A nanobody against a Transport-associated OB type 2 domain-containing protein

The nanobody covers a loop and the neighbouring strands of its target, a Transport-associated OB type 2 domain-containing protein. Every structure and effect described here is computed rather than measured.

The target sequence is: MTAKKALRIADNIVLLHAGQVVQSDTAANLYQHPRNQFAARFMGPLNQIDDHTAVRPEHVHLVEQGADGPCYPGQILTSTFMGDHYDTLVQMADYQWHLKTALPYAPATITMTVDSSAILTY

The starting nanobody, numbered sequentially rather than by an antibody scheme, is: QVQLQESGGGLVQAGGSLRLSCAGSGRSLSTYDLAWFRQAPGKEREFVSSINAAGNSIVYRDSVKGRFTIARDNAANAVYLQMNSLKPEDTAVYYCAAARGTSLKTYWGQGTQVTVSS

Modelled complex:
């Protein structure tokens, strides 16, 4: 059994996995600068780009096809109301991505880009 | 920043029709997803319909499917809501909204009153 444990000490979260400290940081830094995939997934939703890189839903943008830079095609599957936004689920070639959107979407072919500075590598 | 102005509301008998218009200014609406929301007195604002920037994703609230049609006209910098077979429960202030797909910032119009008498 792999044990997960998070302890709050003052303003820090100490994240443990298998008896080892993975990261000790504020919640904000744990979310924005996770040291590995375990820490990244513990702190929230994660859209996998490939085996070693990922991006948070808020850093994915819907764009017109033919935009400059890397583009990620996908198929919108559903949009689910979450109270203050929609969780829009997109089927990609190898992965499913979750987007935070202000409006719901019907199934459609779309193109996305990501903020390159926000890509997490681990 | 984009500004939105609704028009076309009014009083109509049940079973009647109205066409709402929303004109954009300040920026082109062509890169925005566009939507209609409504709010009845004493109730929370609720989603009615949306159309994405590309025009290939259109959503309707279940209670208006088959009766309402959303359309955008980028040349006129506008979005429309054709409302047919109106019911008293459609009575509300209708708001136009604009948003980009990954932004939670939403721009709102001032609203237009629709009143459906039985």
């Amino acid at each position: 059994m792999t044990a997960k444990k998070a302890l709050r000490i003052a303003d820090n979260i100490v994240l443990l996995h298998a008896g080892q400290v993975v990261q000790s940081d504020t919640a904000a830094n744990l979310y924005q600068h996770p040291r590995n995939q375990f820490a990244a997934r513990f702190m929230g939703p994660l859209n996998q780009i490939d085996d070693h890189t990922a991006v948070r839903p808020e850093h994915v943008h819907l764009v017109e096809q033919g935009a400059d830079g890397p583009c990620y095609p996908g198929q919108i599957l559903t949009s689910t109301f979450m109270g203050d936004h929609y969780d829009t689920l997109v089927q990609m070639a190898d992965y499913q991505w979750h987007l935070k959107t202000a409006l719901p979407y019907a199934p459609a072919t779309i193109t996305m880009t990501v903020d390159s500075s926000a890509i997490l590598t681990y | 920043q984009v500004q939105l102005q609704e028009s076309g509301g009014g009083l109509v008998q049940a079973g009647g029709s109205l066409r709402l218009s929303c004109a954009g200014s300040g920026r082109s609406l062509s890169t925005y997803d566009l939507a209609w929301f409504r709010q009845a007195p004493g109730k929370e604002r609720e989603f009615v319909s949306s159309i994405n920037a590309a025009g290939n994703s259109i959503v309707y609230r279940d209670s208006v499917k088959g009766r309402f049609t959303i359309a955008r006209d980028n040349a006129a910098n506008a979005v429309y809501l054709q409302m047919n077979s109106l019911k008293p429960e459609d009575t509300a202030v209708y708001y136009c909204a604009a948003a980009r797909g990954t932004s939670l910032k939403t721009y709102w119009g001032q609203g237009t009153q629709v009143t459906v008498s039985s």

At the outset, binder Ala35 and Phe37 rest against target Leu103, binder Phe47 against Pro104, and binder Asp33 and Asn52 against Tyr105. CDR2 hydrogen-bonds to the target's backbone, while CDR3 reaches its His61, Thr101 and Ala102. Each replacement is made in the working design, the best nanobody so far.

Does S50R improve affinity for the target? No, predicted affinity drops sharply. Binder Ser50, in CDR2, hydrogen-bonds to the backbone of target Pro104. With arginine, no reliable binding arrangement emerges, perhaps because the long, charged side chain has no room.

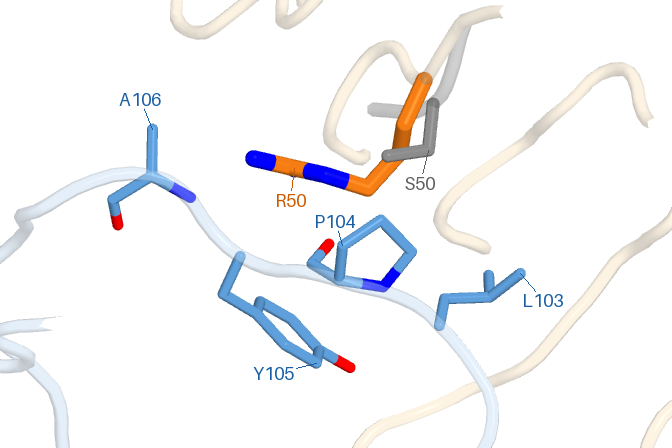
S50R beside target Leu103 to Ala106, with the old side chain gray, the new one orange and target residues blue. Only one of the repeated predictions is pictured each time, with dashes for its possible hydrogen bonds; some don't hold up in repeat predictions, and the text doesn't count them.

Which binds more strongly, S50F or the working design? The working design is predicted to, by far. Phenylalanine cannot make serine's hydrogen bond, and the nanobody's placement becomes uncertain. Since this ring is uncharged, bulk is a plausible shared problem.

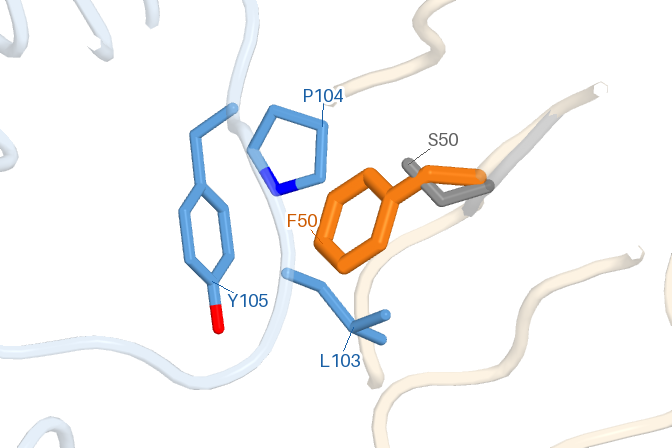
S50F laid onto the earlier design's pose, beside target Leu103, Pro104 and Tyr105.

Is S50A neutral for binding? Yes, roughly neutral in the prediction, and serine stays. Alanine gives up the hydrogen bond and only grazes target Pro104, while binder Thr102 loses its packing against target His61. Small size apparently matters more here than the bond.

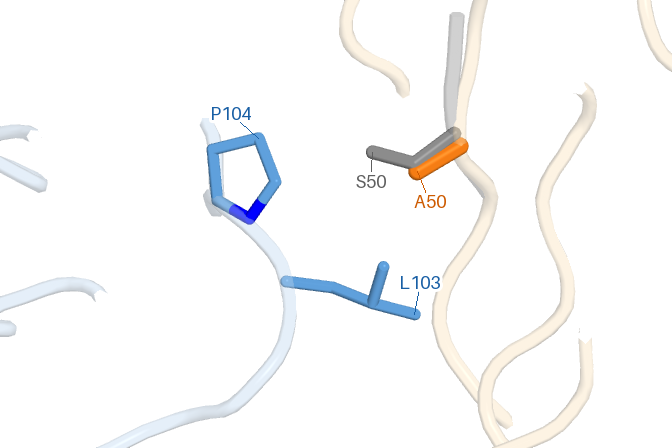
S50A beside target Leu103 and Pro104.

Does I58E raise affinity? No, computed affinity falls steeply. Binder Ile58 only brushes target Ala106, yet glutamate leaves no dependable model of the complex. That faint contact does not explain the loss.

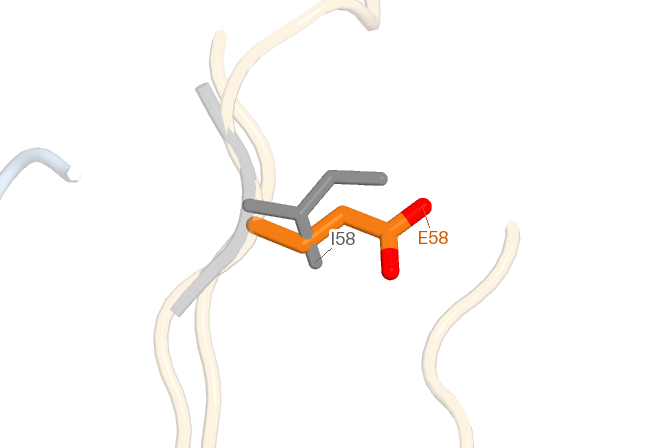
I58E, with no target residue close enough to draw.

How does S103V rank against the working design? The working design is expected to bind much more strongly. Binder Ser103, in CDR3, skims target Ala102, and the valine design cannot be placed reliably. A branched side chain may disturb CDR3, though the contacts do not establish this.

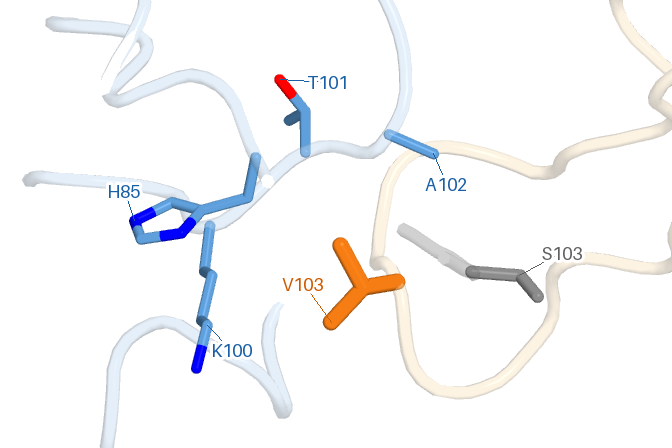
S103V near target His85, Lys100, Thr101 and Ala102.

Is T106F a neutral change? No, it is predicted to be beneficial, and it enters the working design. Binder Thr106, in CDR3, scarcely reaches target Ala102, whereas phenylalanine lies against both Ala102 and Leu103. The ring probably covers this nonpolar patch better than a small polar side chain can. Binder Thr102 also gains contact with target Leu99, and binder Leu104 with target His85.

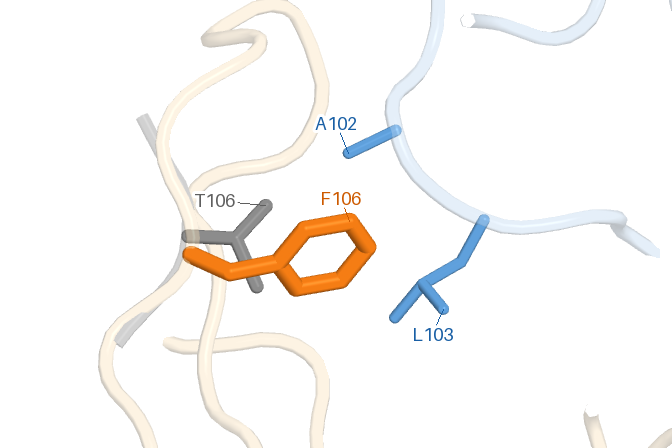
T106F beside target Ala102 and Leu103.

Does S30P improve affinity? No, modelled affinity is steady, so serine stays. At this CDR1 position, serine and proline alike only graze target Glu64, leaving little contact to gain or lose.

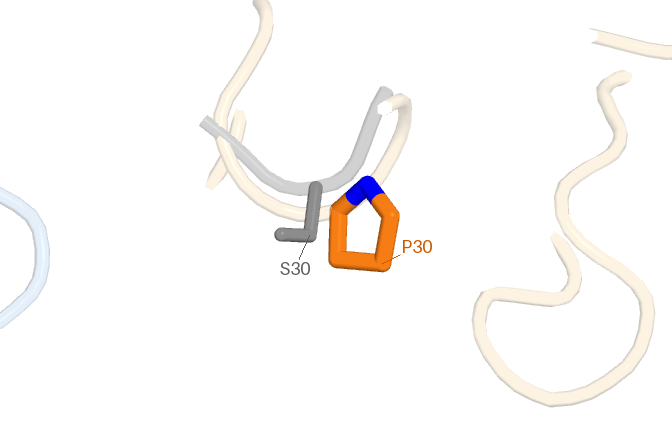
S30P, with no target residue near enough to show.

Which is stronger, V59I or the working design? The prediction favors the working design. Binder Val59 sits against target Pro104, Tyr105 and Ala106, and so does isoleucine. The unchanged contacts leave the drop unexplained, although the extra carbon may crowd a close fit.

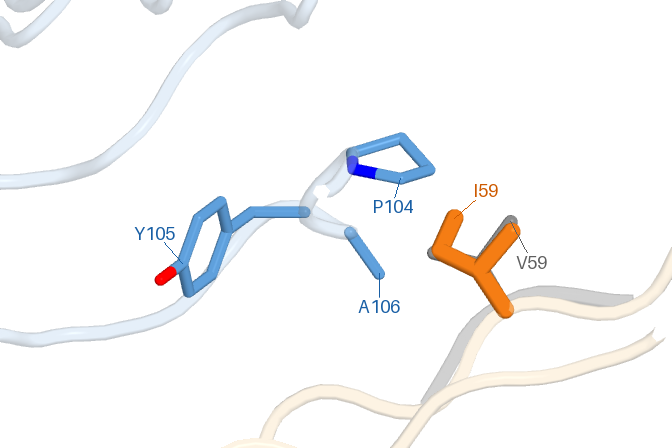
V59I beside target Pro104, Tyr105 and Ala106.

Is S57I neutral for binding? No, it is predicted to be severely detrimental. Binder Ser57 hydrogen-bonds to the backbone of target Ala106, and with isoleucine no convincing complex emerges. The missing hydroxyl, the added bulk or both could be responsible.

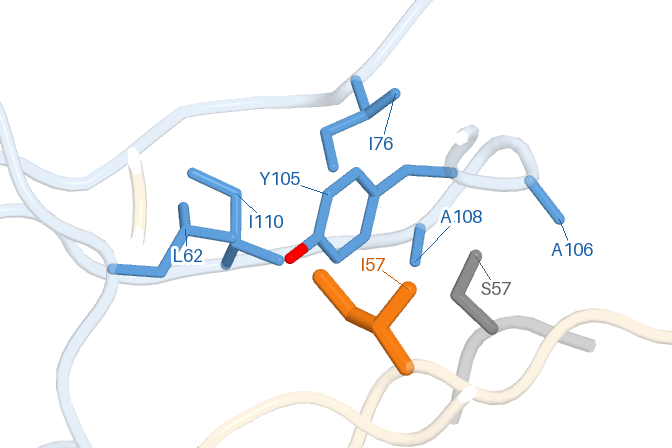
S57I near target Leu62, Ile76, Tyr105, Ala106, Ala108 and Ile110.

Does D33N strengthen binding? No, expected affinity holds level, and aspartate is retained. Binder Asp33, in CDR1, both hydrogen-bonds to target Tyr105 and leans against it. Asparagine keeps only the bond, while binder Leu104 gains contact with target Thr101. The negative charge therefore seems dispensable.

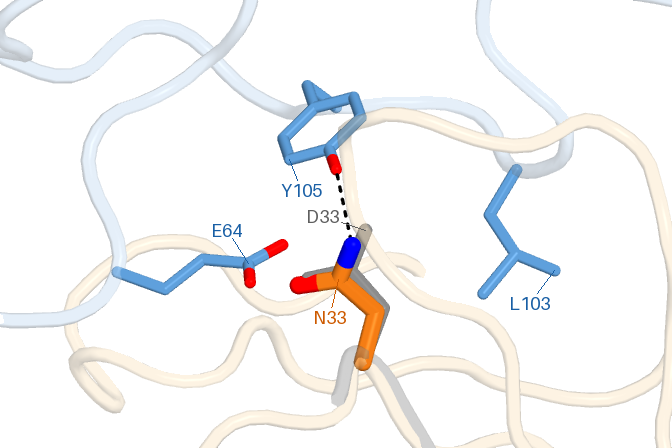
D33N near target Glu64, Leu103 and Tyr105.

How does D33W compare with the working design? The working design has far stronger predicted binding. With tryptophan replacing the partner of target Tyr105, the nanobody finds no clear seat. The large ring system probably overfills a site that accepts short polar groups.

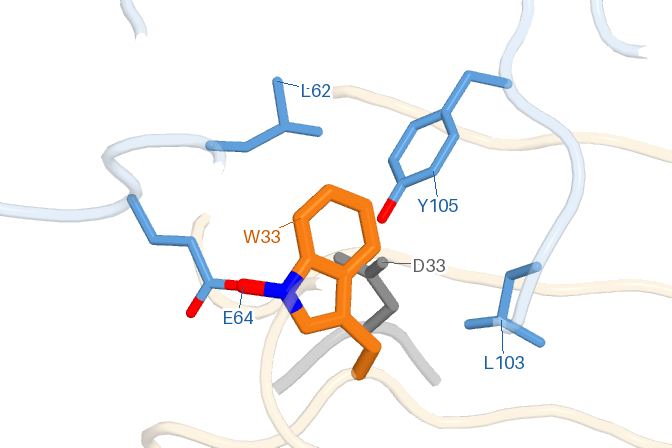
D33W near target Leu62, Glu64, Leu103 and Tyr105.

Is S57D a neutral replacement? No, computed binding suffers greatly, and the bound arrangement becomes doubtful. Aspartate is polar, but it is larger than serine and normally cannot donate a hydrogen bond to the backbone of target Ala106. Together with isoleucine, it suggests that this position wants a small hydroxyl side chain.

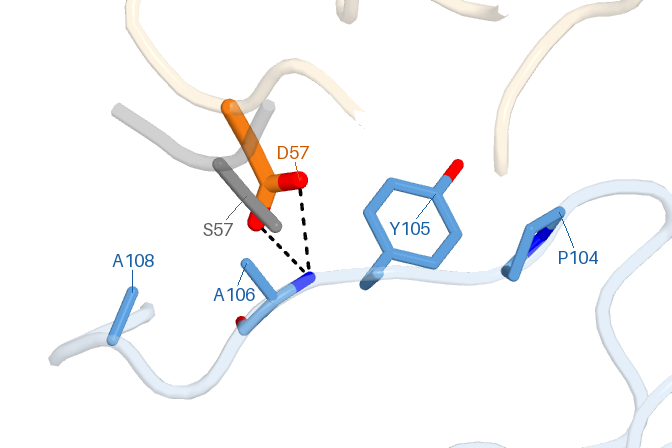
S57D near target Pro104, Tyr105, Ala106 and Ala108.

Does S30F improve affinity? No, predicted affinity is about the same, and serine remains. Its faint touch on target Glu64 disappears, and phenylalanine finds no lasting partner. A ring presumably adds little without a surface to cover.

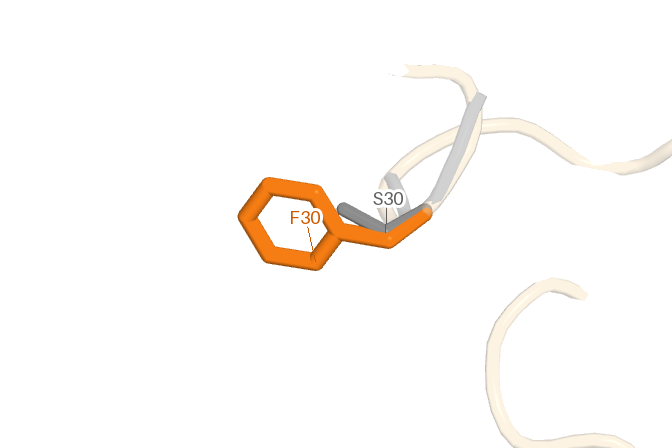
S30F, with no target residue within drawing range.

Which binds better, S28T or the working design? Neither, as they look equivalent in the prediction, so the replacement is set aside. Neither serine nor threonine holds a contact with the target from this CDR1 position.

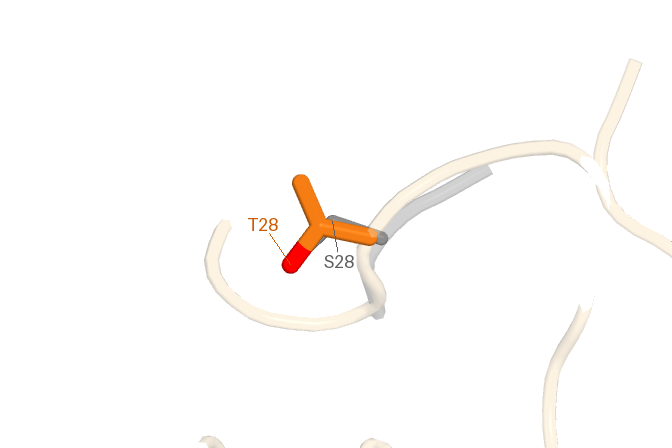
S28T, with no target residue close enough to appear.

Is A99N neutral for binding? No, it brings a predicted benefit and joins T106F in the working design. Binder Ala99, in CDR3, brushes target Ala102, and asparagine lightly reaches Leu103 too. Binder Leu104 gains contact with target Thr101, while binder Thr102 loses target Leu99. Such light direct contact suggests an indirect effect, perhaps on how CDR3 settles.

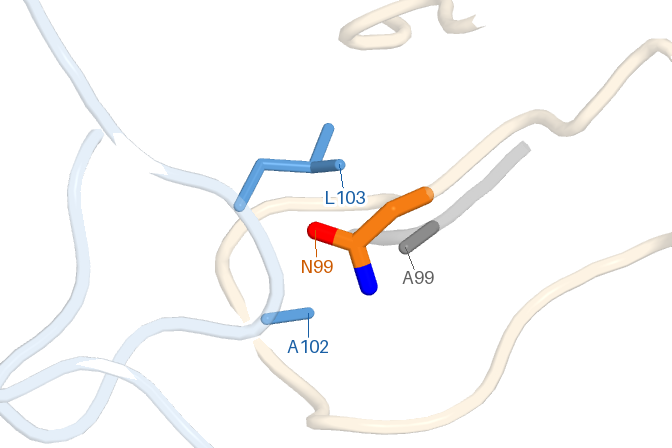
A99N beside target Ala102 and Leu103.

Does N56D raise affinity? No, modelled affinity drops. Binder Asn56 hydrogen-bonds to the backbone of target Thr109, whereas aspartate keeps no regular target contact. The two are similar in shape, so losing the amide's hydrogen-bond donor is a likely cause. A new contact between binder Leu104 and target Lys100 does not compensate.

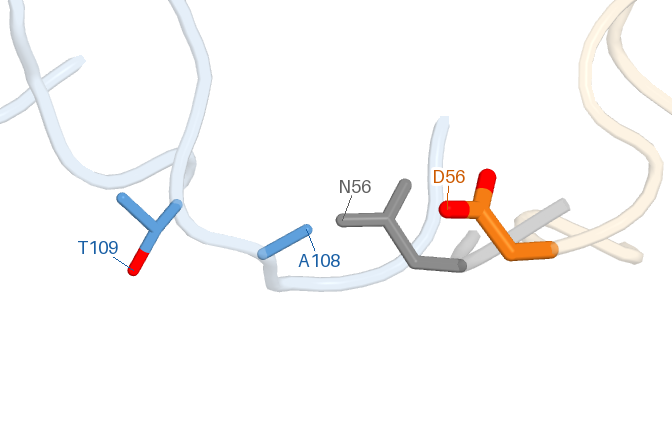
N56D beside target Ala108 and Thr109.

How does N99K rank against the working design? The working design is computed to bind more strongly. Lysine presses more closely on target Ala102 than asparagine does, but binder Leu104 loses its packing against target His85, Thr101 and Ala102. The long side chain may gain its own contact by displacing Leu104.

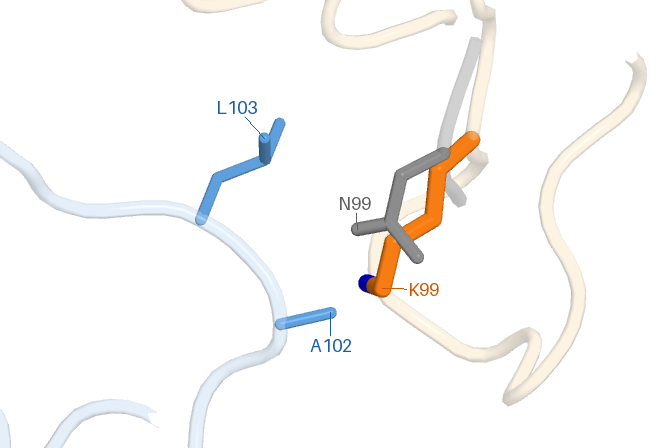
N99K beside target Ala102 and Leu103.

Is D33R a neutral change? No, it is predicted to be very harmful. Where aspartate bonds to target Tyr105, arginine yields no trustworthy placement. With asparagine tolerated and tryptophan not, excess size is the simplest reading, though positive charge may contribute.

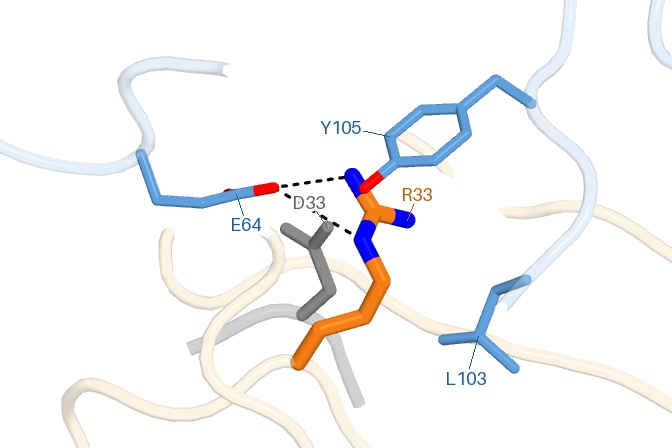
D33R near target Glu64, Leu103 and Tyr105.

The best design overall carries A99N and T106F. Its predicted binding is far better than that of the starting nanobody, and its interface is modelled with moderate confidence.

Its sequence is: QVQLQESGGGLVQAGGSLRLSCAGSGRSLSTYDLAWFRQAPGKEREFVSSINAAGNSIVYRDSVKGRFTIARDNAANAVYLQMNSLKPEDTAVYYCAANRGTSLKFYWGQGTQVTVSS

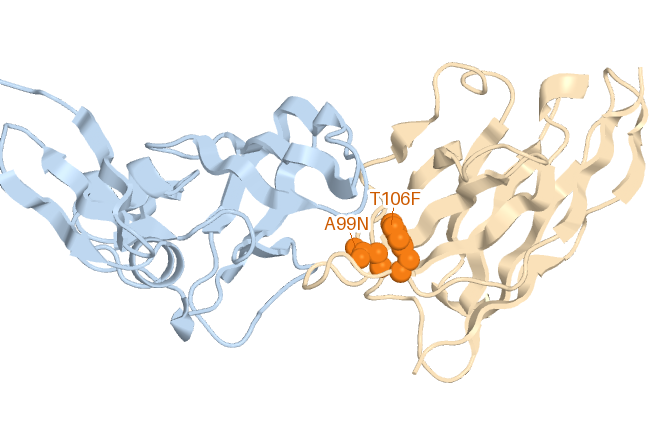
The final complex, with the target pale blue, the binder pale orange and the A99N and T106F side chains as orange spheres.

The predictions favor a binder that covers the target's loop from Ala102 to Ala106 with nonpolar side chains. Binder Ala35, Phe37, Phe47 and Phe106 gather around target Leu103, and binder Val59, preferred to isoleucine, spans target Pro104 to Ala106. In CDR3, they favor asparagine over alanine or lysine at 99, with binder Leu104 seated against target His85, Thr101 and Ala102, and binder Gly101 and Thr102 meeting target His61.

Around that patch, they favor compact side chains on the binder: aspartate or asparagine at 33 to bond with target Tyr105, serine or alanine at 50, and Asn56 and Ser57 to bond with the target's backbone. The replacements tried at binder positions 28 and 30 make little difference. The predictions argue against bulky residues at 33 and 50, isoleucine at 57, acidic residues at 56 through 58, and valine at 103.